The starting design was a 120-residue nanobody (VHH), modelled with all three CDRs against the outer membrane protein assembly factor BamE from Flavobacterium. Every structure here was computed, and so was every verdict on whether binding rose, fell or held.

Target: MKTKILILLIAFTFLSCKTNNSETDGKAKMTFEKAKWIEIKGGDYPYRDEMLSDLMESGILKTLHKQEVLELLGEPNRTDENFLFYTVSQQRLAFWPLHTKTLVIKFSGENTVEWVKIHE

Starting nanobody: EVQLVESGGGLVQPGGSLRLSCTTSTSRFIIYSMGWYRQAPGKQRELVASISHSGKPKYADSMKGRFTISRDNARNTVFLEMNNLTTEDTAVYYCNANNILNPSSDNGYWGQGTQVTVSS

Modelled complex:
């Protein structure tokens, strides 16, 4: 009985190896690519959410001036004085927006990135 | 202007291993994707491996499993670990840096290369 349980546990670990064949990391691990970042499909950005962790965790945005952010990310969805807003994703019920995920970049008076936040 | 200096080339026996290094002059290493290319006499320069600004590697199909690219942002350095070398790996190896803010057709910056010779 204990030997059969051990064999089944080994089989479960091999079934867990099947999980390694799935796209377990795909959501948060897409490498940033400008062409995919700017792509629009049906009013939505199909790839921005998947590239967000690559942008945030690399620390690259905090090294940039405002013009360099615009060069990297393209036209923002909204601007306000010292802020750029990039819509990452939006969940809707019919045409009603329920959740909007936004990359928010604040600049100092010297046009350097002061902070980067995700607002949702 | 970014200067790239390769090192670590040399003569090695078949089946041996070698580690190439490329140090860059830039204080802004994080905005570059890095690559290793090679050129054998009479052949075109070919990609060996690349690594994104965030550390995501890509390999030419023929190099997969034998070569490992990595980067050290604190030292402004990219590495290529080459294992199980054969005489077909004999070439000049070039370091390349491309600015991801303006991914350009101008091929970025290149080092002068380091010779790798695999011979009995």
């Amino acid at each position: 009985m204990k030997t059969k349980i051990l064999i089944l546990l080994i089989a479960f670990t091999f079934l867990s190896c099947k999980t390694n064949n799935s796209e377990t990391d795909g959501k948060a691990k897409m490498t940033f690519e400008k062409a995919k970042w700017i792509e629009i499909k049906g009013g939505d950005y199909p790839y921005r959410d998947e590239m967000l962790s690559d942008l945030m965790e690399s620390g690259i945005l905090k090294t940039l001036h405002k013009q360099e952010v615009l060069e990297l990310l393209g036209e923002p969805n909204r601007t306000d004085e010292n802020f750029l807003f990039y819509t990452v994703s939006q969940q809707r019920l019919a045409f009603w927006p329920l959740h909007t995920k936004t990359l928010v970049i604040k600049f100092s008076g010297e046009n350097t990135v002061e902070w980067v936040k995700i607002h949702e | 202007e970014v200067q790239l200096v390769e090192s670590g080339g040399g003569l090695v026996q078949p089946g041996g291993s070698l580690r190439l290094s490329c140090t860059t002059s830039t204080s802004r290493f994080i905005i570059y994707s890095m690559g290793w290319y090679r050129q054998a006499p009479g052949k075109q320069r070919e990609l060996v491996a690349s690594i994104s600004h965030s550390g995501k590697p890509k390999y030419a199909d023929s190099m997969k499993g034998r070569f490992t690219i990595s980067r050290d942002n604190a030292r402004n350095t990219v590495f290529l670990e080459m294992n199980n070398l054969t005489t077909e790996d004999t070439a000049v190896y070039y370091c390349n840096a491309n600015n991801i803010l303006n991914p350009s057709s101008d091929n970025g910056y290149w080092g002068q290369g380091t010779q790798v010779t695999v011979s009995s």

Numbering is sequential along each chain, with no antibody scheme applied. In CDR1, Arg28 hydrogen-bonded to the backbone of target Thr63 and formed a salt bridge with target Glu68, while Ile30 and Ile31 rested on target Thr63 and Ile60, respectively. In CDR2, His53 lay against target Ile60, and Ser54 hydrogen-bonded to target Asp54. In CDR3, Ile100 met target Ile60 and Leu72, and Leu101 met target Leu64, Glu68 and Leu72. Below, "the parent" means the best design at that point.

## Trial 1: S105A

S105A came out equivalent to the parent in predicted binding. Neither serine nor alanine at this CDR3 position held a steady contact with the target, so the hydroxyl apparently contributed little. Ser105 stayed.

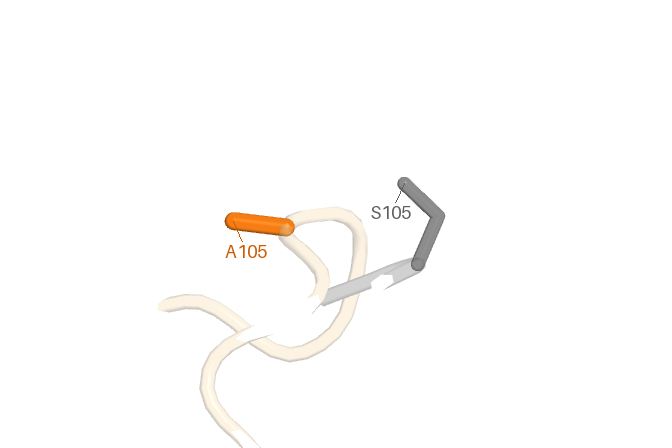
S105A, with the old binder laid onto the new pose and no target residue near enough to draw; close-ups show old side chains gray, new ones orange and target residues blue. Here and below, any dashes link polar atoms that lie close in one sampled model; some don't hold up in repeat predictions, and the text doesn't count them.

## Trial 2: I31L

Against the parent, I31L tied on modelled binding. Both isomers lay against target Ile60, suggesting that this hydrophobic contact in CDR1 tolerated a moved branch point. Ile31 was retained.

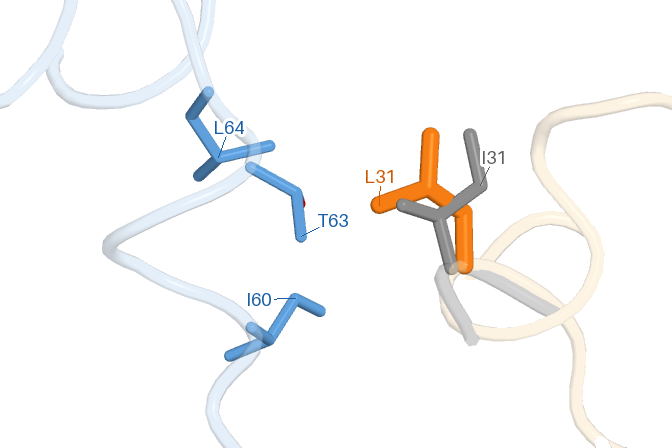
I31L with target Ile60, Thr63 and Leu64.

## Trial 3: N102R

Predicted affinity improved after N102R. Asn102 in CDR3 had made no lasting contact, whereas the longer, positively charged arginine formed a salt bridge with Glu71 on a target helix. Binder Pro103 also settled against target Lys34. Either contact may have helped, and this design became the parent.

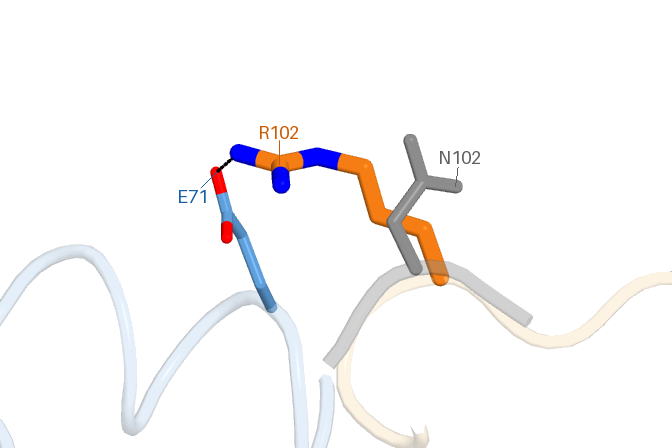
N102R with target Glu71.

## Trial 4: S54D

The S54D variant was predicted to be a far weaker binder than the parent. Binder Ser54 had hydrogen-bonded to target Asp54, and with aspartate in its place the nanobody could not be positioned reliably. Trading a hydrogen-bond donor for a negative charge beside another carboxylate was plausibly unfavorable. The edit was dropped.

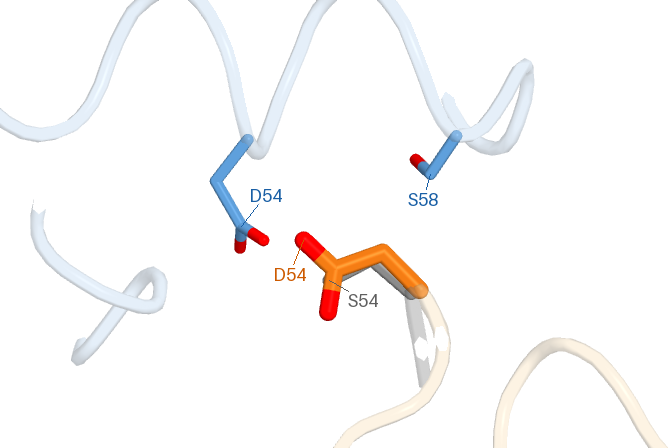
S54D, laid onto the parent's pose, with target Asp54 and Ser58.

## Trial 5: H53F

H53F was predicted to improve binding. His53 in CDR2 had touched only target Ile60, while phenylalanine reached target Phe32, Ser58 and Ile60 as the pose shifted. A larger, nonpolar ring seemed a better match for this mostly hydrophobic patch. Phe53 was carried forward.

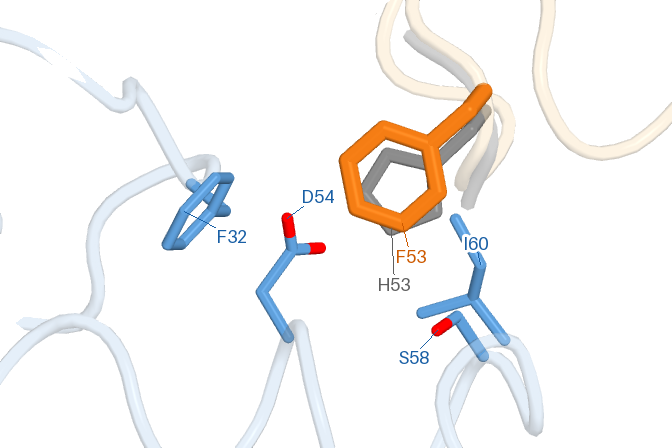
H53F with target Phe32, Asp54, Ser58 and Ile60.

## Trial 6: D106E

For D106E, computed affinity showed no real departure from the parent. The pose moved, but neither acidic side chain at this CDR3 position engaged the target steadily, so the extra length had no evident use. Asp106 stayed.

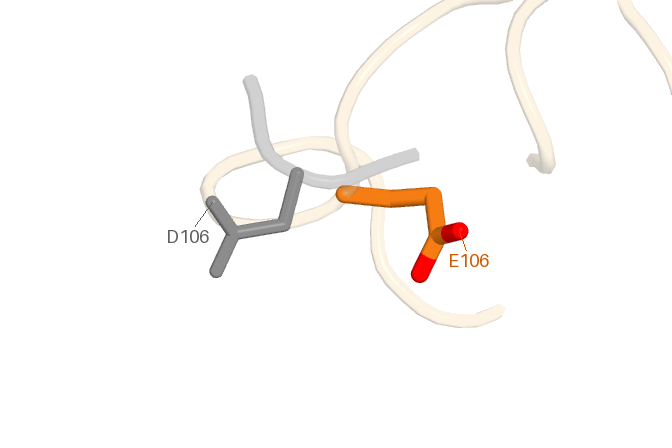
D106E, with no target residue close enough to show.

## Trial 7: S54P

S54P came out far worse than the parent in predicted binding. Proline touched target Ser58 but could not donate serine's hydrogen bond to target Asp54.

The pose shifted, and other contacts the parent had by then were lost. Binder Lys56 gave up its packing against target Thr31 and its salt bridge with target Asp54, and binder Lys58 lost a salt bridge with target Glu33. Proline's rigid backbone may have added to the disruption of CDR2. The edit was discarded.

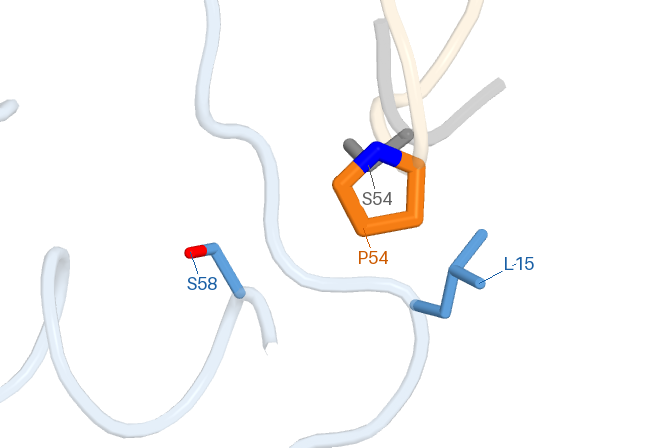
S54P, with the old binder laid onto the new pose, and target Leu15 and Ser58.

## Trial 8: S54I

Against the parent, S54I lost on predicted binding by a wide margin. Isoleucine put a bulky hydrocarbon where a hydroxyl had bonded to target Asp54, presumably a poor neighbor for a carboxylate. No dependable pose emerged, and Ser54 stayed.

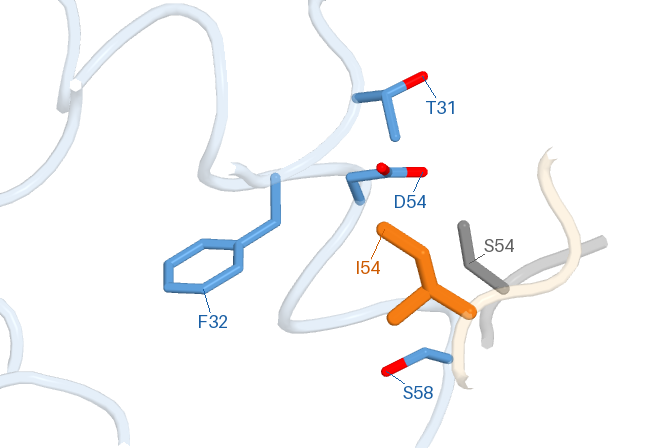
S54I with target Thr31, Phe32, Asp54 and Ser58.

## Trial 9: I100V

Modelled affinity rose after I100V. Ile100 in CDR3 had packed against target Ile60 and Leu72, but valine, one carbon smaller, only grazed them in a shifted pose. Less contact does not by itself explain a gain, though the smaller side chain may have let the rest of the interface seat better. Val100 joined the parent.

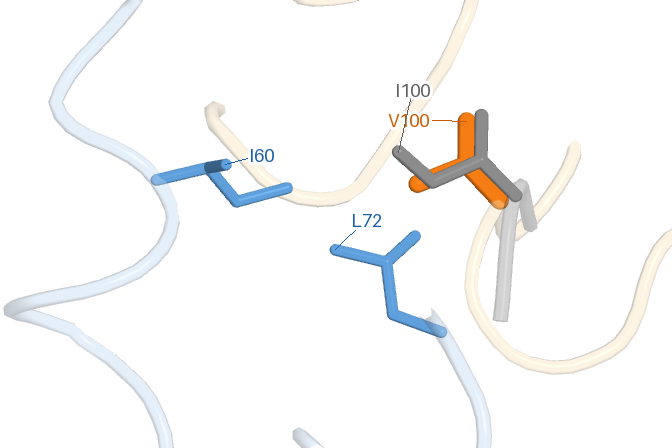
I100V with target Ile60 and Leu72.

## Trial 10: S54K

As a variant of the parent, S54K was expected to bind far more weakly. Lysine might in principle have replaced serine's hydrogen bond with a salt bridge to target Asp54, yet the model found no convincing pose. Complementary charge was apparently not enough, perhaps because the side chain was too long. The edit was dropped.

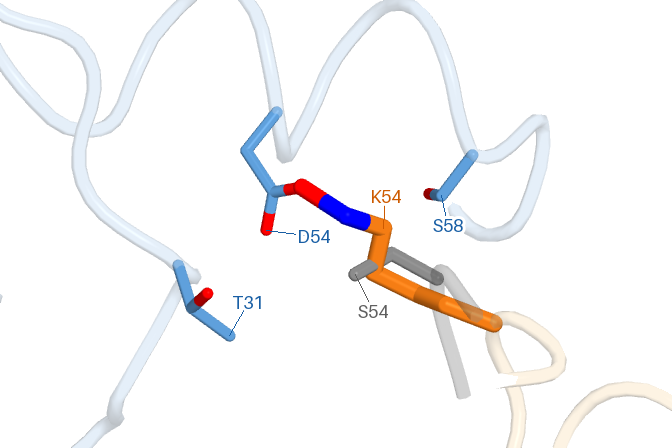
S54K with target Thr31, Asp54 and Ser58.

## Trial 11: G108S

G108S made no real difference to computed binding. This CDR3 position had no stable contact with the target before or after, and the small added side chain seemed to be tolerated. Gly108 was kept.

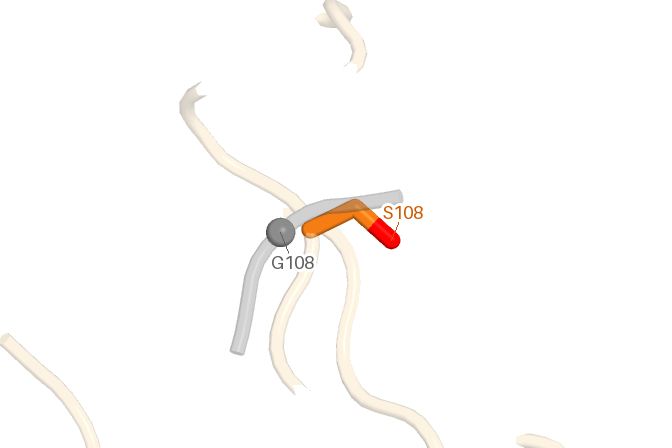
G108S, with no target residue within drawing range.

## Trial 12: R28A

R28A brought a steep decline from the parent in predicted affinity. Arg28 had tied CDR1 to both the backbone of target Thr63 and the carboxylate of target Glu68. Alanine could do neither job, and the pose became uncertain. That pointed to Arg28 as an anchor, without showing which interaction mattered more, and the arginine stayed.

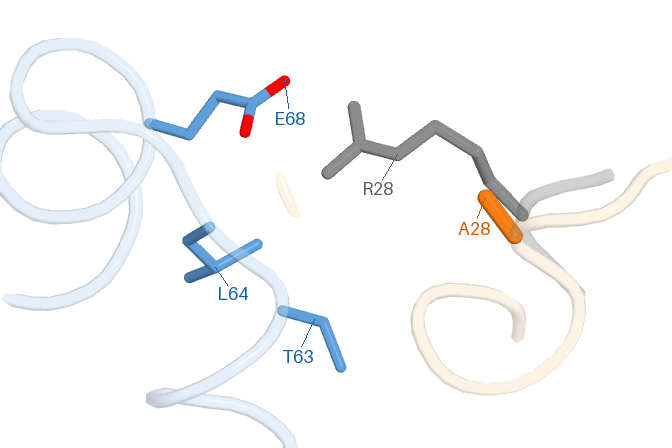
R28A with target Thr63, Leu64 and Glu68.

## Trial 13: F29L

F29L came out better than the parent in predicted binding. Neither residue touched the target consistently, so the contacts offered no explanation. An indirect effect on the shape of CDR1, between Arg28 and Ile30, was one possibility. Leu29 was carried forward.

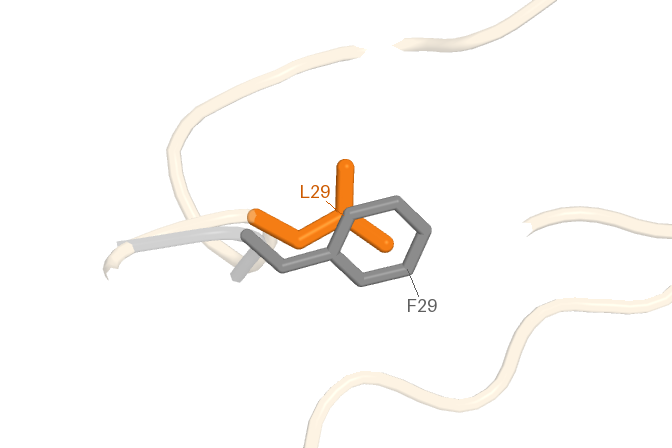
F29L, with no target residue near enough to appear.

## Trial 14: R102Y

Against the parent, R102Y was predicted to tie on binding. By now Arg102 both lay along target Glu71 and formed a salt bridge with it, and tyrosine kept only the packing. This qualified the lesson of N102R: reaching Glu71 with a large side chain may have mattered more than carrying a charge. Arg102 remained.

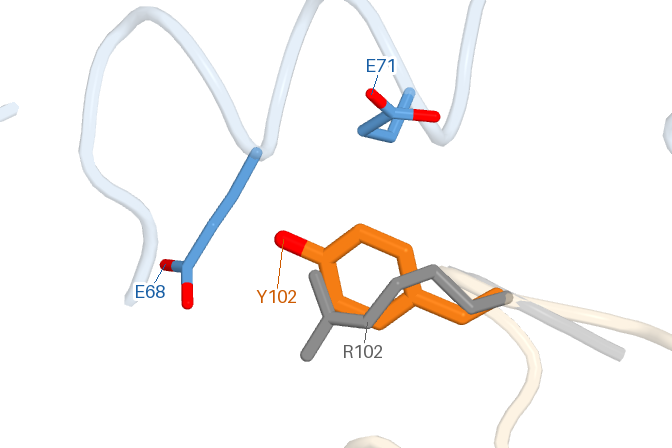
R102Y with target Glu68 and Glu71.

## Trial 15: S54G

Predicted affinity was reduced after S54G. Binder Ser54 had hydrogen-bonded to target Asp54 and rested against target Ser58, while glycine hardly reached either. Binder Phe53 picked up contact with target Asp54, but binder Arg102 stopped packing against target Glu71.

The loss was milder than with the earlier replacements here, suggesting that removing the hydroxyl cost something and that an ill-fitting side chain cost more. Ser54 was retained.

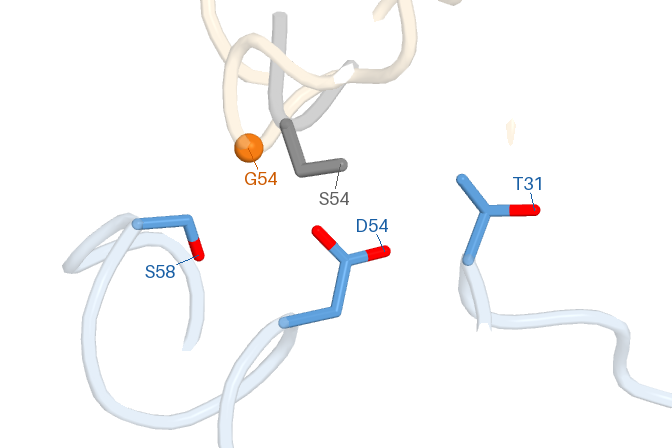
S54G with target Thr31, Asp54 and Ser58.

## Trial 16: S54V

The S54V variant was computed to bind much more weakly than the parent. Valine pressed against target Asp54 and Ser58, and binder Ile31 gained packing against target Ile60, but serine's hydrogen bond was gone. Nonpolar contact with a carboxylate appeared to be no substitute, and the edit was discarded.

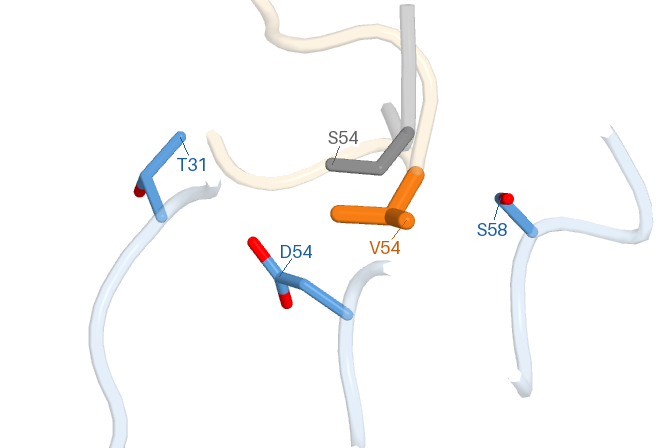
S54V with target Thr31, Asp54 and Ser58.

## Trial 17: I31W

I31W was predicted to impair binding severely. In this parent, Ile31 only brushed target Ile60 and Leu64, and with tryptophan there was no trustworthy pose. Since leucine had been tolerated earlier, the likeliest reading was that the indole ring was too large for the space. Ile31 stayed.

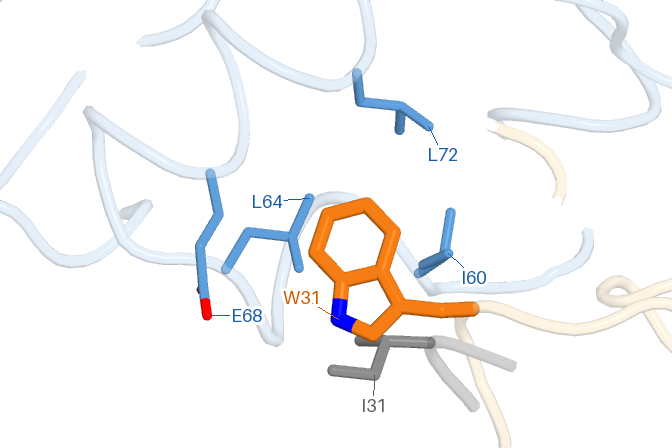
I31W with target Ile60, Leu64, Glu68 and Leu72.

## The final design and what BamE wants

The best design overall carried F29L/H53F/I100V/N102R. It was predicted to bind far better than the start, with a confidently modelled interface.

Final nanobody: EVQLVESGGGLVQPGGSLRLSCTTSTSRLIIYSMGWYRQAPGKQRELVASISFSGKPKYADSMKGRFTISRDNARNTVFLEMNNLTTEDTAVYYCNANNVLRPSSDNGYWGQGTQVTVSS

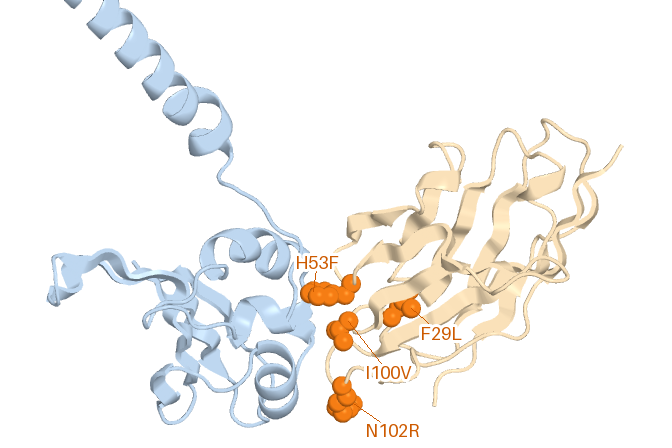
The whole final complex, with the target pale blue, the binder pale orange and side chains that differ from the start as orange spheres.

The predictions favor two polar anchors on the binder: Arg28, engaging the target's Thr63 backbone and Glu68, and Ser54, whose small hydroxyl bonds to target Asp54. All six replacements for that serine lowered predicted binding.

They also favor nonpolar side chains over the target's hydrophobic surface, with Phe53 covering target Phe32, Ser58 and Ile60. Binder position 102 suits a large residue that reaches target Glu71, either arginine or tyrosine. The remaining contacts came from binder residues that were never varied: Ile30 on target Ile60 and Thr63, Leu101 on target Leu64, Glu68 and Leu72, and Lys56 on target Thr31 and Asp54.

Elsewhere on the binder, the models prefer the smaller Val100 and Leu29, for reasons the contacts leave open, and are indifferent to the conservative edits tried at 105, 106 and 108. They argue against stripping the Arg28 side chain, replacing Ser54, or putting something as bulky as tryptophan at position 31.